Substitutions in a nanobody against a putative bacterial endonuclease

Target sequence: MFYVYILKSEKDGNLYTGYTNNLKRRIEEHNSGKSTSTKLRKPFELIYYEAYKLREDATHREKMLKEHGRSLGGLKRRISKSLKS

Starting nanobody: QVQLVESGGGLVQPGGSLRLSCVASGFENFPLYQVSMGWFRQAPGKEREGLSLISLNREGRTSYSDSVKGRFTISRDNAKNTVYLQMNSLKPEDTAVYYCVAFTGSLNSDPDYWGQGTQVTVSS

A model of the two together, with the target as the first chain:
């Protein structure tokens, strides 16, 4: 399975989108990152994910969420309580 | 097209101050709750270093690297689509090319967008 996920940065309050085949490992990698870029934005909290059988469907969905405000806007309405915690 | 244009670099004596500006355009298609802007630098022979970020969401949170915390201040002017870096108490080790950068929703360690860079030289 391929996962498309949304993290919220506790440092900047922004939403970030990625995809992976191993959610737990990937989130740990983001939060343990040592680059100055990652240090400026971590820690990240997982707030939402979706699962796809095929990589191509996951990468298409990731692109839509990152590049098209309507897709992410619709999702934000569906998970509004998760975004406020 | 996203464009980031820096200005304000130059030569300054140790202990001096400079203010960098970055005018941004082309973000119309990005929700601002995905966008942070800020500053990286690269000194000769060194890796690029992230210095500070400011989110463009309504909270406007800031973050700083330990190397500049207390000396540098990031700020924004939403009406002008401009982000500033006020650099005080400058030292010779602050000599570098300074880049305006943006993150637009990806989790990459590198910024999604870079300006052309502006040289800052701290020398007596």
């Amino acid at each position: 399975m391929f996962y498309v996920y949304i993290l919220k940065s506790e440092k900047d309050g922004n939403l970030y989108t990625g995809y992976t085949n191993n959610l737990k490992r990937r989130i740990e990698e983001h939060n343990s990152g040592k680059s100055t870029s990652t240090k400026l934005r971590k820690p990240f909290e997982l707030i939402y994910y979706e699962a796809y059988k095929l990589r191509e469907d996951a990468t298409h969905r990731e692109k839509m969420l990152k590049e098209h405000g309507r897709s992410l806007g619709g999702l934000k309405r569906r998970i509004s309580k998760s975004l406020k915690s | 097209q996203v464009q980031l244009v820096e200005s304000g670099g130059g030569l300054v004596q140790p202990g001096g101050s400079l203010r960098l500006s970055c005018v941004a355009s082309g973000f119309e298609n990005f929700p601002l709750y995905q966008v942070s802007m800020g500053w990286f630098r690269q000194a000769p022979g060194k890796e690029r270093e992230g210095l500070s970020l400011i989110s463009l969401n309504r909270e406007g949170r800031t973050s700083y690297s330990d190397s500049v915390k207390g000396r540098f201040t990031i700020s924004r002017d939403n009406a002008k689509n401009t982000v500033y870096l006020q650099m005080n108490s400058l030292k010779p080790e602050d000599t570098a090319v300074y880049y305006c950068v943006a993150f637009t929703g990806s989790l990459n360690s590198d910024p999604d967008y870079w300006g052309q860079g502006t040289q800052v030289t701290v020398s007596s």

The target is a putative bacterial endonuclease, or possibly one domain of it. The nanobody's CDR1 runs along the target strand at N14 and L15, CDR2 meets the target loop from E10 to D12, and CDR3 lies against the target's strands and its helical residues S37 and R41. Every structure and effect here comes from a computed assessment of the interface, not from measurement.

Numbering is sequential along each chain and follows no antibody scheme. Residues belong to the nanobody unless marked as the target's. Each mutant is made from, and compared with, the best design so far, called the incumbent.

The first mutant is N29→G + G105→N. In CDR1, N29 only grazes target E67, while G105 in CDR3 forms a hydrogen bond with target T17, backbone to backbone. The mutant is predicted to bind far worse. G29 has no steady partner. N105 bonds to the target T17 backbone and rests against target K66, but Y33 loses its hold on target L15. A side chain at 105 may crowd the neighboring CDR1.

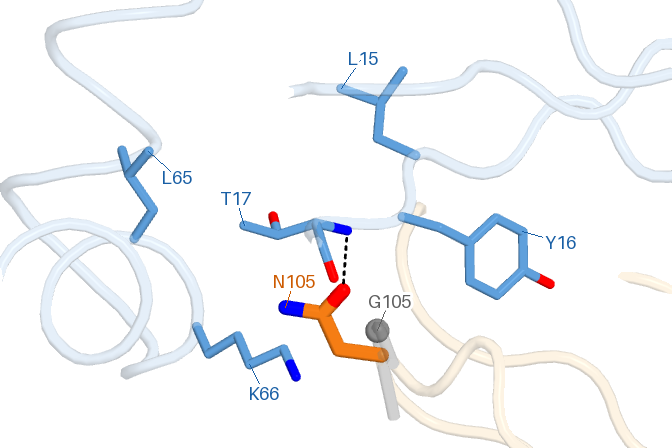
G105→N is shown with the old residue in gray, the new side chain in orange, and target L15, Y16, T17, L65 and K66 in blue. Here and below, any dashes link polar atoms that lie close in one sampled model; the text goes by what most predictions agree on, which may be fewer bonds.

Next is P31→L + Y33→T + S109→P. In CDR1, P31 brushes target G69, and Y33 pairs backbones with target L15 while lying against target L15, L72 and K76. The backbone of S109 in CDR3 bonds to target S37. The combination is computed to be favorable and becomes the incumbent. L31 covers target G69 and L72, T33 keeps the backbone pairing and hydrogen-bonds to target K76, and P109 retains its bond. N29 also gains a backbone bond to target G69, and F103 reaches target S37. Nonpolar packing on the helix, a polar partner for lysine and a stiffer CDR3 could each contribute.

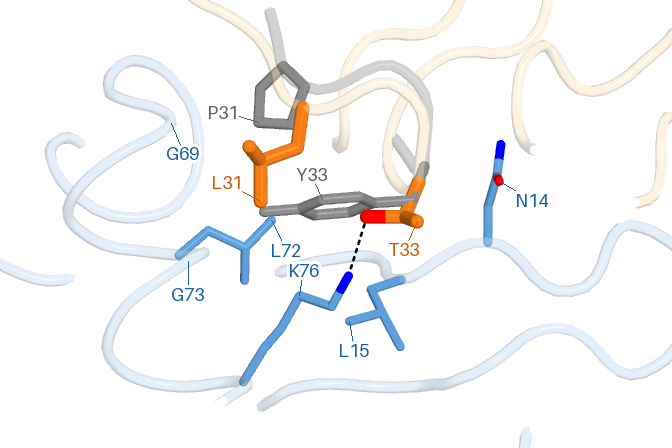
Y33→T and P31→L appear beside target L15, G69, L72 and K76.

N29→S + S106→G changes two residues that bond through their backbones, N29 to target G69 and S106 in CDR3 to target R41. Predicted binding is about the same, so the incumbent stays. Both bonds survive, which suggests that neither depends on the original side chain.

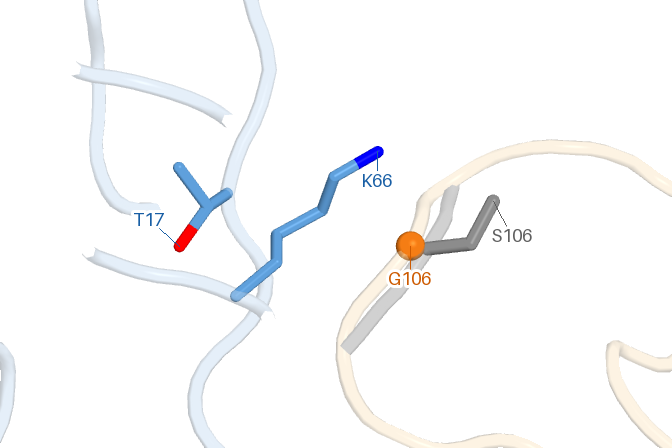
S106→G is drawn with target T17 and K66.

In T33→D + N108→G, the outgoing threonine bonds to target L15 and K76, and the CDR3 asparagine uses its backbone to bond to target R41. This mutant is predicted to bind better, and both substitutions are carried forward. D33 keeps the backbone pairing and forms a salt bridge with target K76, while G108 preserves its bond. Matching lysine with a negative charge is a plausible gain, though glycine may also ease the turn in CDR3.

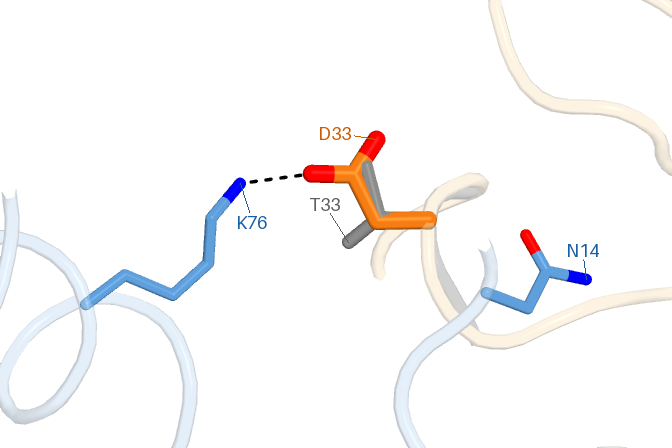
T33→D is shown with target N14 and K76.

F30→I + G105→N replaces a CDR1 ring that skims target K66 and E67, along with the glycine paired with target T17. The change is computed to be strongly unfavorable. I30 makes no lasting contact, and N105 leans on target K66 without the strand pairing. The bonds from D33 to target L15 and from Q34 to target K66 also go, again suggesting that bulk at 105 displaces CDR1.

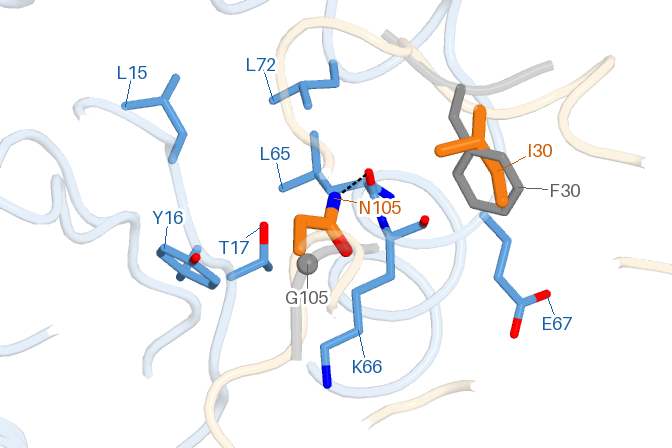
G105→N and F30→I appear among target L15, T17, K66, E67 and L72.

N29→G + F30→I + G105→N involves the backbone bonds to target G69 and T17 and the light touch of F30 on target K66 and E67. Predicted binding is much worse. G29 merely brushes target E67, and I30 has no steady contact. N105 bonds to the target T17 backbone, yet Q34 loses target K66. The recurring asparagine is the likeliest cause, although it is not tested alone.

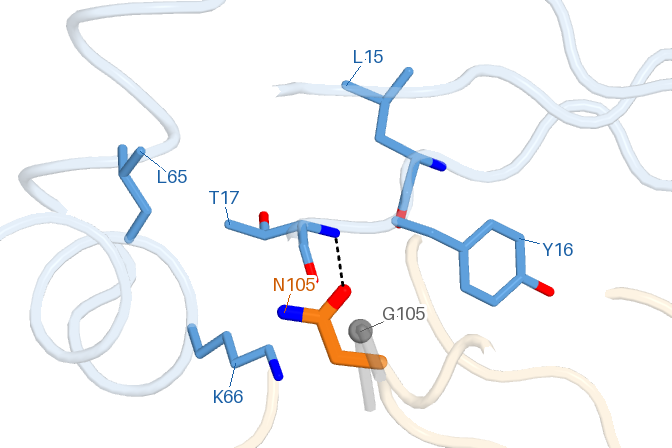
G105→N is drawn with target L15, Y16, T17, L65 and K66.

G105→N + S106→G alters neighbors whose backbones bond to target T17 and R41, respectively. The pair is predicted to bind far worse. G106 keeps its bond, but N105 turns to the backbone of target K66, which Q34 releases, and N29 loses target G69. Since S106→G was tolerated earlier, the loss probably comes from position 105.

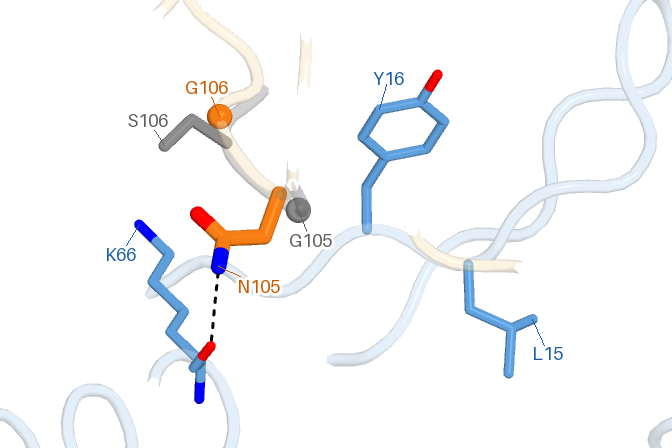
G105→N and S106→G are shown near target L15, Y16 and K66.

With V35→I + T104→V, the old CDR1 valine bonds through its backbone to target N14, and the CDR3 threonine hardly reaches target K66. The computed effect is roughly neutral, and neither substitution is kept. I35 holds the same bond, and V104 has no steady partner. These conservative changes seem to involve side chains that the interface makes little use of.

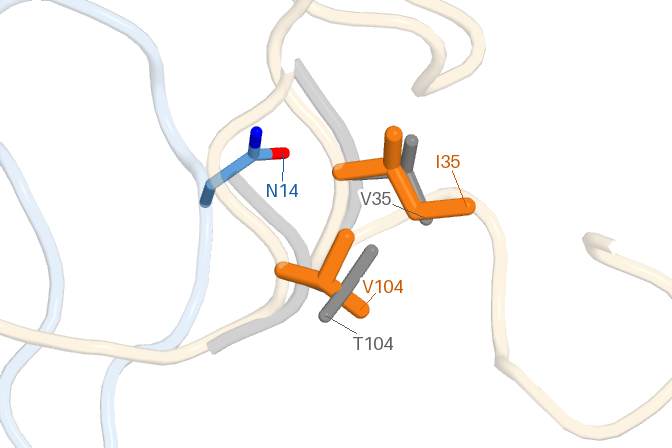
V35→I and T104→V appear with target N14.

N29→L + S36→F + S55→P acts on three hydrogen-bonding sites: N29 to target G69, S36 in CDR1 to target N14, and S55 in CDR2 to the target D12 backbone. It is computed to be highly unfavorable. The nanobody cannot be placed reliably, so its new contacts are unknown. Neither phenylalanine nor proline can replace a serine hydroxyl, and either might distort this polar patch.

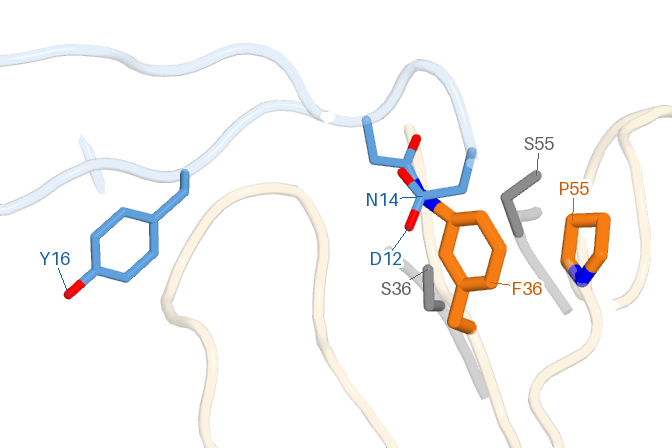
S36→F and S55→P are drawn with target D12, N14 and Y16.

In G108→H + P109→Y, the original backbones bond to target R41 and S37, respectively. The mutant is predicted to bind much worse. Both bonds remain, so the contacts do not explain the result. Glycine and proline may support a loop shape that the larger residues adopt less easily.

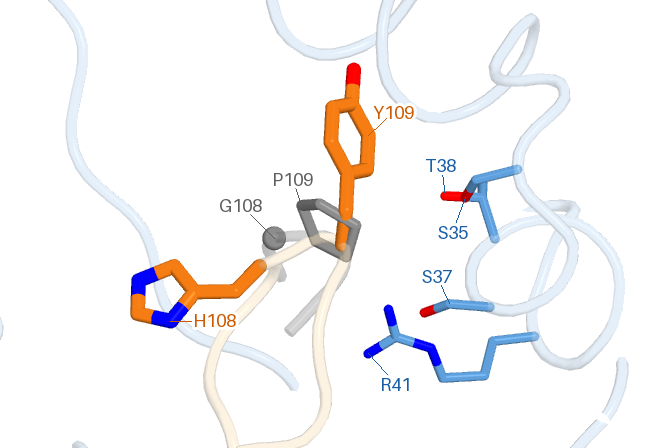
G108→H and P109→Y are shown beside target S35, S37, T38 and R41.

F30→E + S36→H + S106→M replaces the ring near target K66 and E67 and the serines bonded to target N14 and R41. The computed effect is strongly unfavorable. No dependable binding geometry emerges. As with S36→F, a ring at 36 may be too large for the space by target N14, though the other substitutions could share the blame.

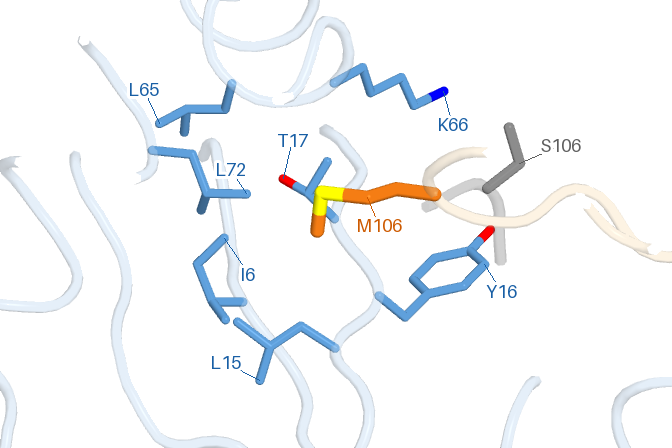
S106→M appears with target L15, Y16, T17, L65 and K66.

In L107→G + G108→I, the CDR3 leucine starts in a pocket of target Y5, L7, Y16, H30 and F44, and the glycine bonds to target R41. Binding is predicted to be far worse. G107 makes no steady contact, while I108 gives up the backbone bond and moves against target Y16, H30 and F44. D33 also loses its pairing with target L15. Isoleucine appears to refill the hydrophobic pocket only partly, at the price of a shifted loop.

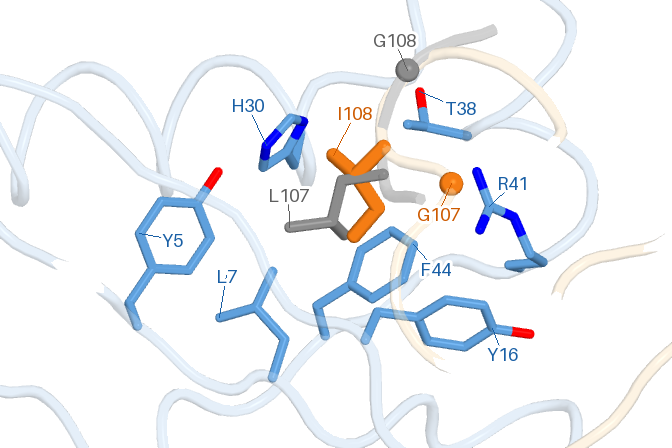
L107→G and G108→I are drawn among target Y5, L7, Y16, H30, R41 and F44.

S36→G + R61→L + G105→Q spans all three CDRs. S36 bonds to target N14, R61 in CDR2 bonds to the target E10 backbone and touches target D12, and G105 pairs with target T17. The set is computed to be very unfavorable. G36 and L61 lose their hydrogen bonds, though L61 lies against target K11 and D12. Q105 keeps the pairing and adds bonds to target T17 and L65, but D33 and Q34 lose theirs to target L15 and K66. The additions at 105 apparently cannot offset the losses around them.

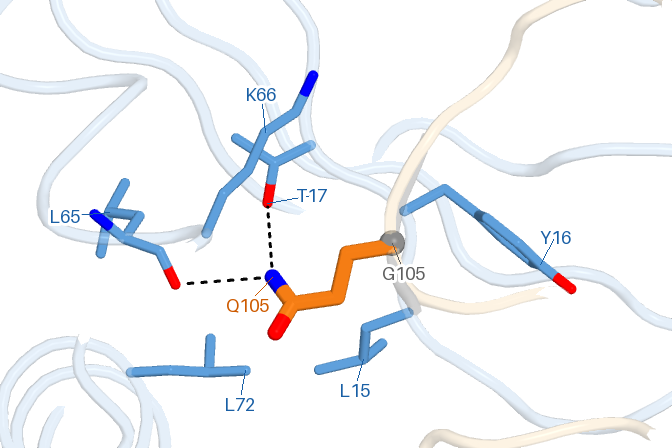
G105→Q is shown with target L15, T17, L65 and K66.

F103→E + G108→A changes two CDR3 partners of target R41, one touching it and one bonding through the backbone. This mutant is predicted to bind far worse. E103 still lies against the arginine but forms no salt bridge, and A108 only skims target S35 and S37. In the framework, F40 shifts from target S37 to T36, and G50 loses its bond to target T36. The ring, the glycine or both may help seat this edge of the interface.

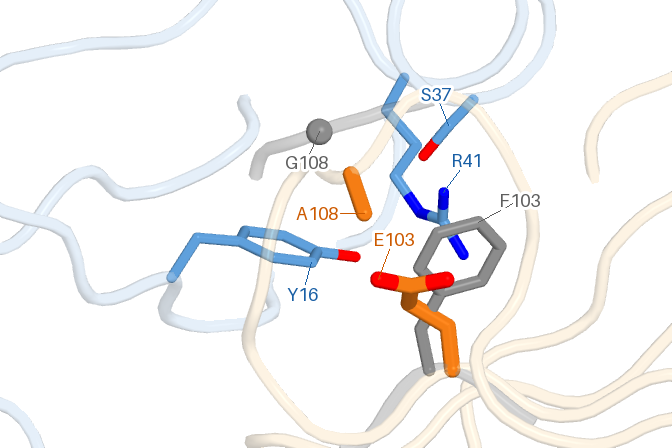
F103→E and G108→A appear beside target Y16, S37 and R41.

In L31→M + F103→E + P109→H, the leucine covers target G69 and L72, the phenylalanine meets target R41, and the proline bonds to target S37. The result is computed to be strongly unfavorable. M31 extends to target G73 and K76, and E103 gains a salt bridge with target R41 and a bond to target S37. However, H109 loses its bond, S36 leaves target N14, and F40 and G50 lose their contacts. Both E103 mutants disturb the framework edge, suggesting that the ring suits this spot better than a complementary charge.

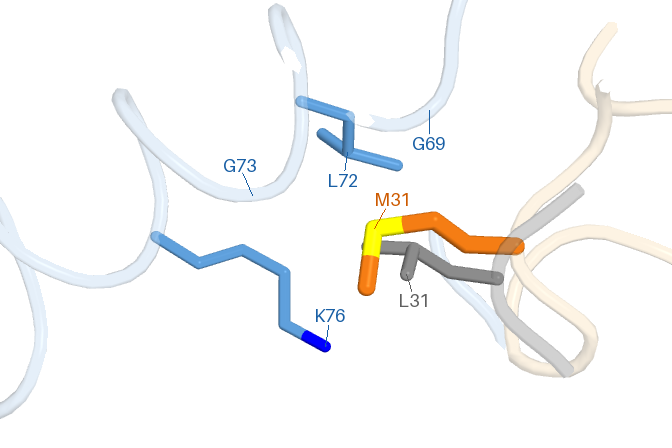
L31→M is drawn with target G69, L72, G73 and K76.

L31→Y + D33→L + G105→D replaces the leucine on target G69 and L72, the aspartate bridging to target K76, and the glycine paired with target T17. Predicted binding is much worse. Y31 bonds to target K76, L33 keeps only its backbone pairing, and D105 trades its pairing for a salt bridge with target K66. N29 and Q34 lose their hydrogen bonds. The new charge pair probably cannot repay the loss of the old one and of the bonds to the target backbone.

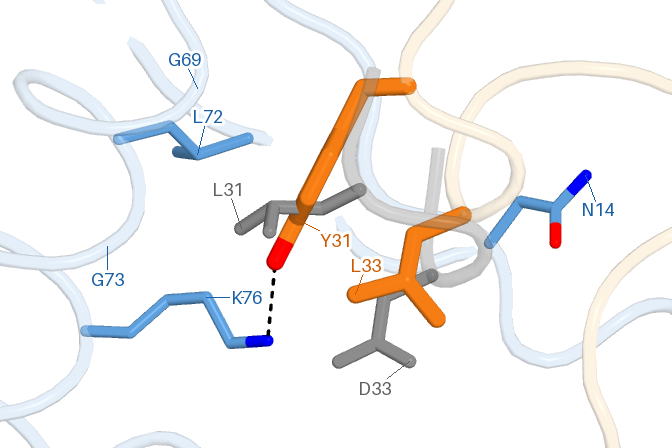
L31→Y and D33→L are shown with target N14, G69, L72 and K76.

In R61→L + L107→Y + P109→E, the old residues engage target E10 and D12, the hydrophobic pocket, and target S37, in that order. The mutant is computed to be highly unfavorable. E109 keeps its bond, but L61 loses target E10, Y107 touches only target H30, and S106 releases target R41. Tyrosine may be too long and polar for the pocket that leucine fills.

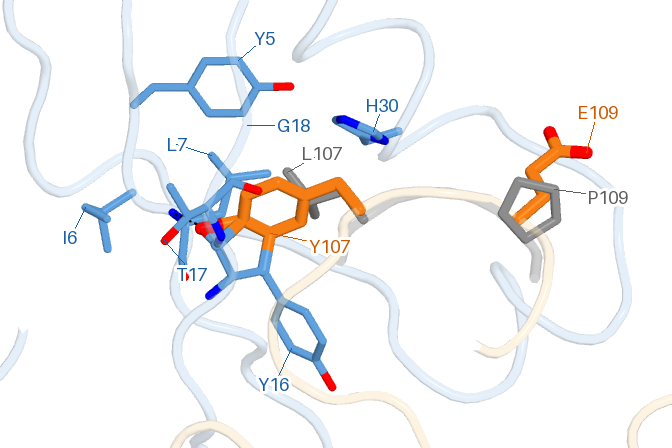
L107→Y and P109→E appear with target Y5, L7, Y16 and H30.

Q34→L + S55→R removes side chains that bond to the target backbone, Q34 at target K66 and S55 at target D12. Q34 also rests on target L72. The pair is predicted to bind far worse. Its placement is too uncertain for contacts to be read. Leucine cannot make glutamine's hydrogen bond, and arginine may not fit where serine does.

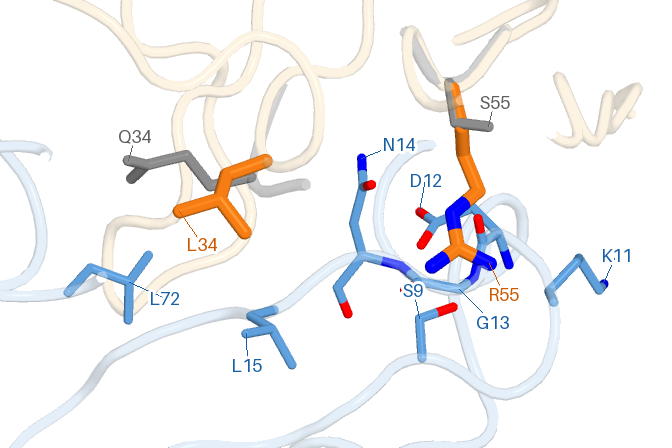
Q34→L and S55→R are laid onto the incumbent's pose, with target K11, D12, N14, L15 and L72.

D33→G + R61→K + G108→A alters the residues that bridge to target K76, bond to target E10 and bond to target R41, respectively. It is predicted to bind worse. G33 and A108 keep their backbone bonds, but the salt bridge is gone, and K61 lies against target K11 and D12 without bonding to target E10. S55 switches from target D12 to N14. The lost polar contacts are a likely cause. The milder drop also hints that G108→A alone does not account for the large loss seen alongside F103→E.

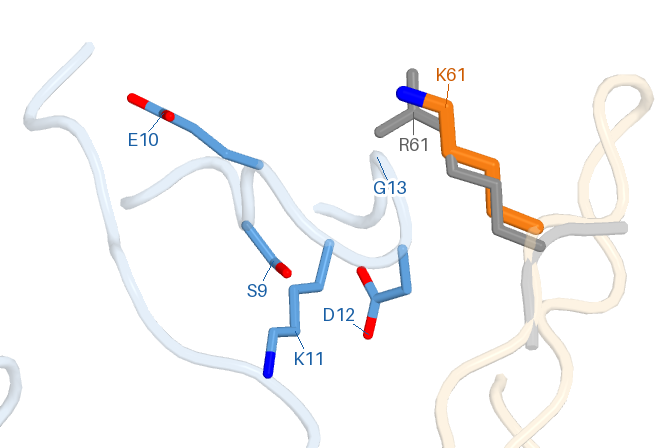
R61→K is drawn with target S9, E10, K11, D12 and G13.

The best design overall carries P31→L + Y33→D + N108→G + S109→P. It is predicted to bind far better than the starting nanobody, and its interface is modelled with confidence.

Final nanobody: QVQLVESGGGLVQPGGSLRLSCVASGFENFLLDQVSMGWFRQAPGKEREGLSLISLNREGRTSYSDSVKGRFTISRDNAKNTVYLQMNSLKPEDTAVYYCVAFTGSLGPDPDYWGQGTQVTVSS

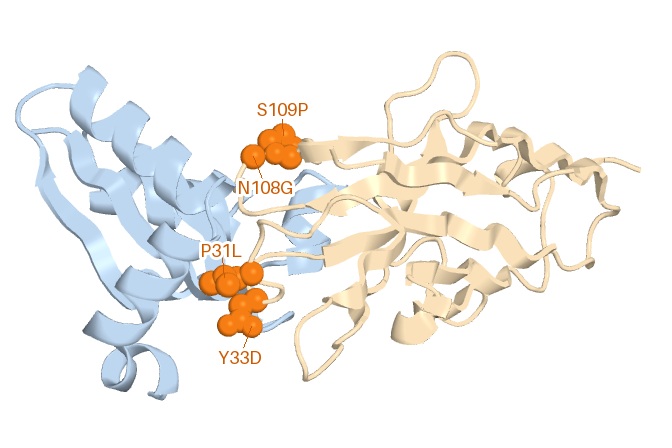
The whole final complex shows the target in pale blue and the nanobody in pale orange, with side chains that differ from the start as orange spheres.

The predictions favor a binder that pairs backbones with the target strand, through position 33 to target L15 and position 105 to target T17, and that places L107 in the pocket of target Y5, L7, Y16, H30 and F44. Along the target helix they favor a nonpolar leucine at 31 against target G69 and L72, aspartate at 33 facing target K76, and Q34 bonded to target K66. The polar stretch from target E10 to N14 suits small serines at 36 and 55, with N57 and R61 as further hydrogen-bond partners. Near target S37 and R41, the preferred set is F103, G108 and P109. Modest changes at 29, 35, 104 and 106 appear tolerable.

Because the substitutions come in groups, each preference is an inference. The predictions argue against a side chain at 105, rings at 36, proline or arginine at 55, glutamate at 103, glycine or tyrosine at 107, and bulky residues at 108 and 109. They give little reward for a new salt bridge or hydrogen bond when the backbone bonds around it are lost.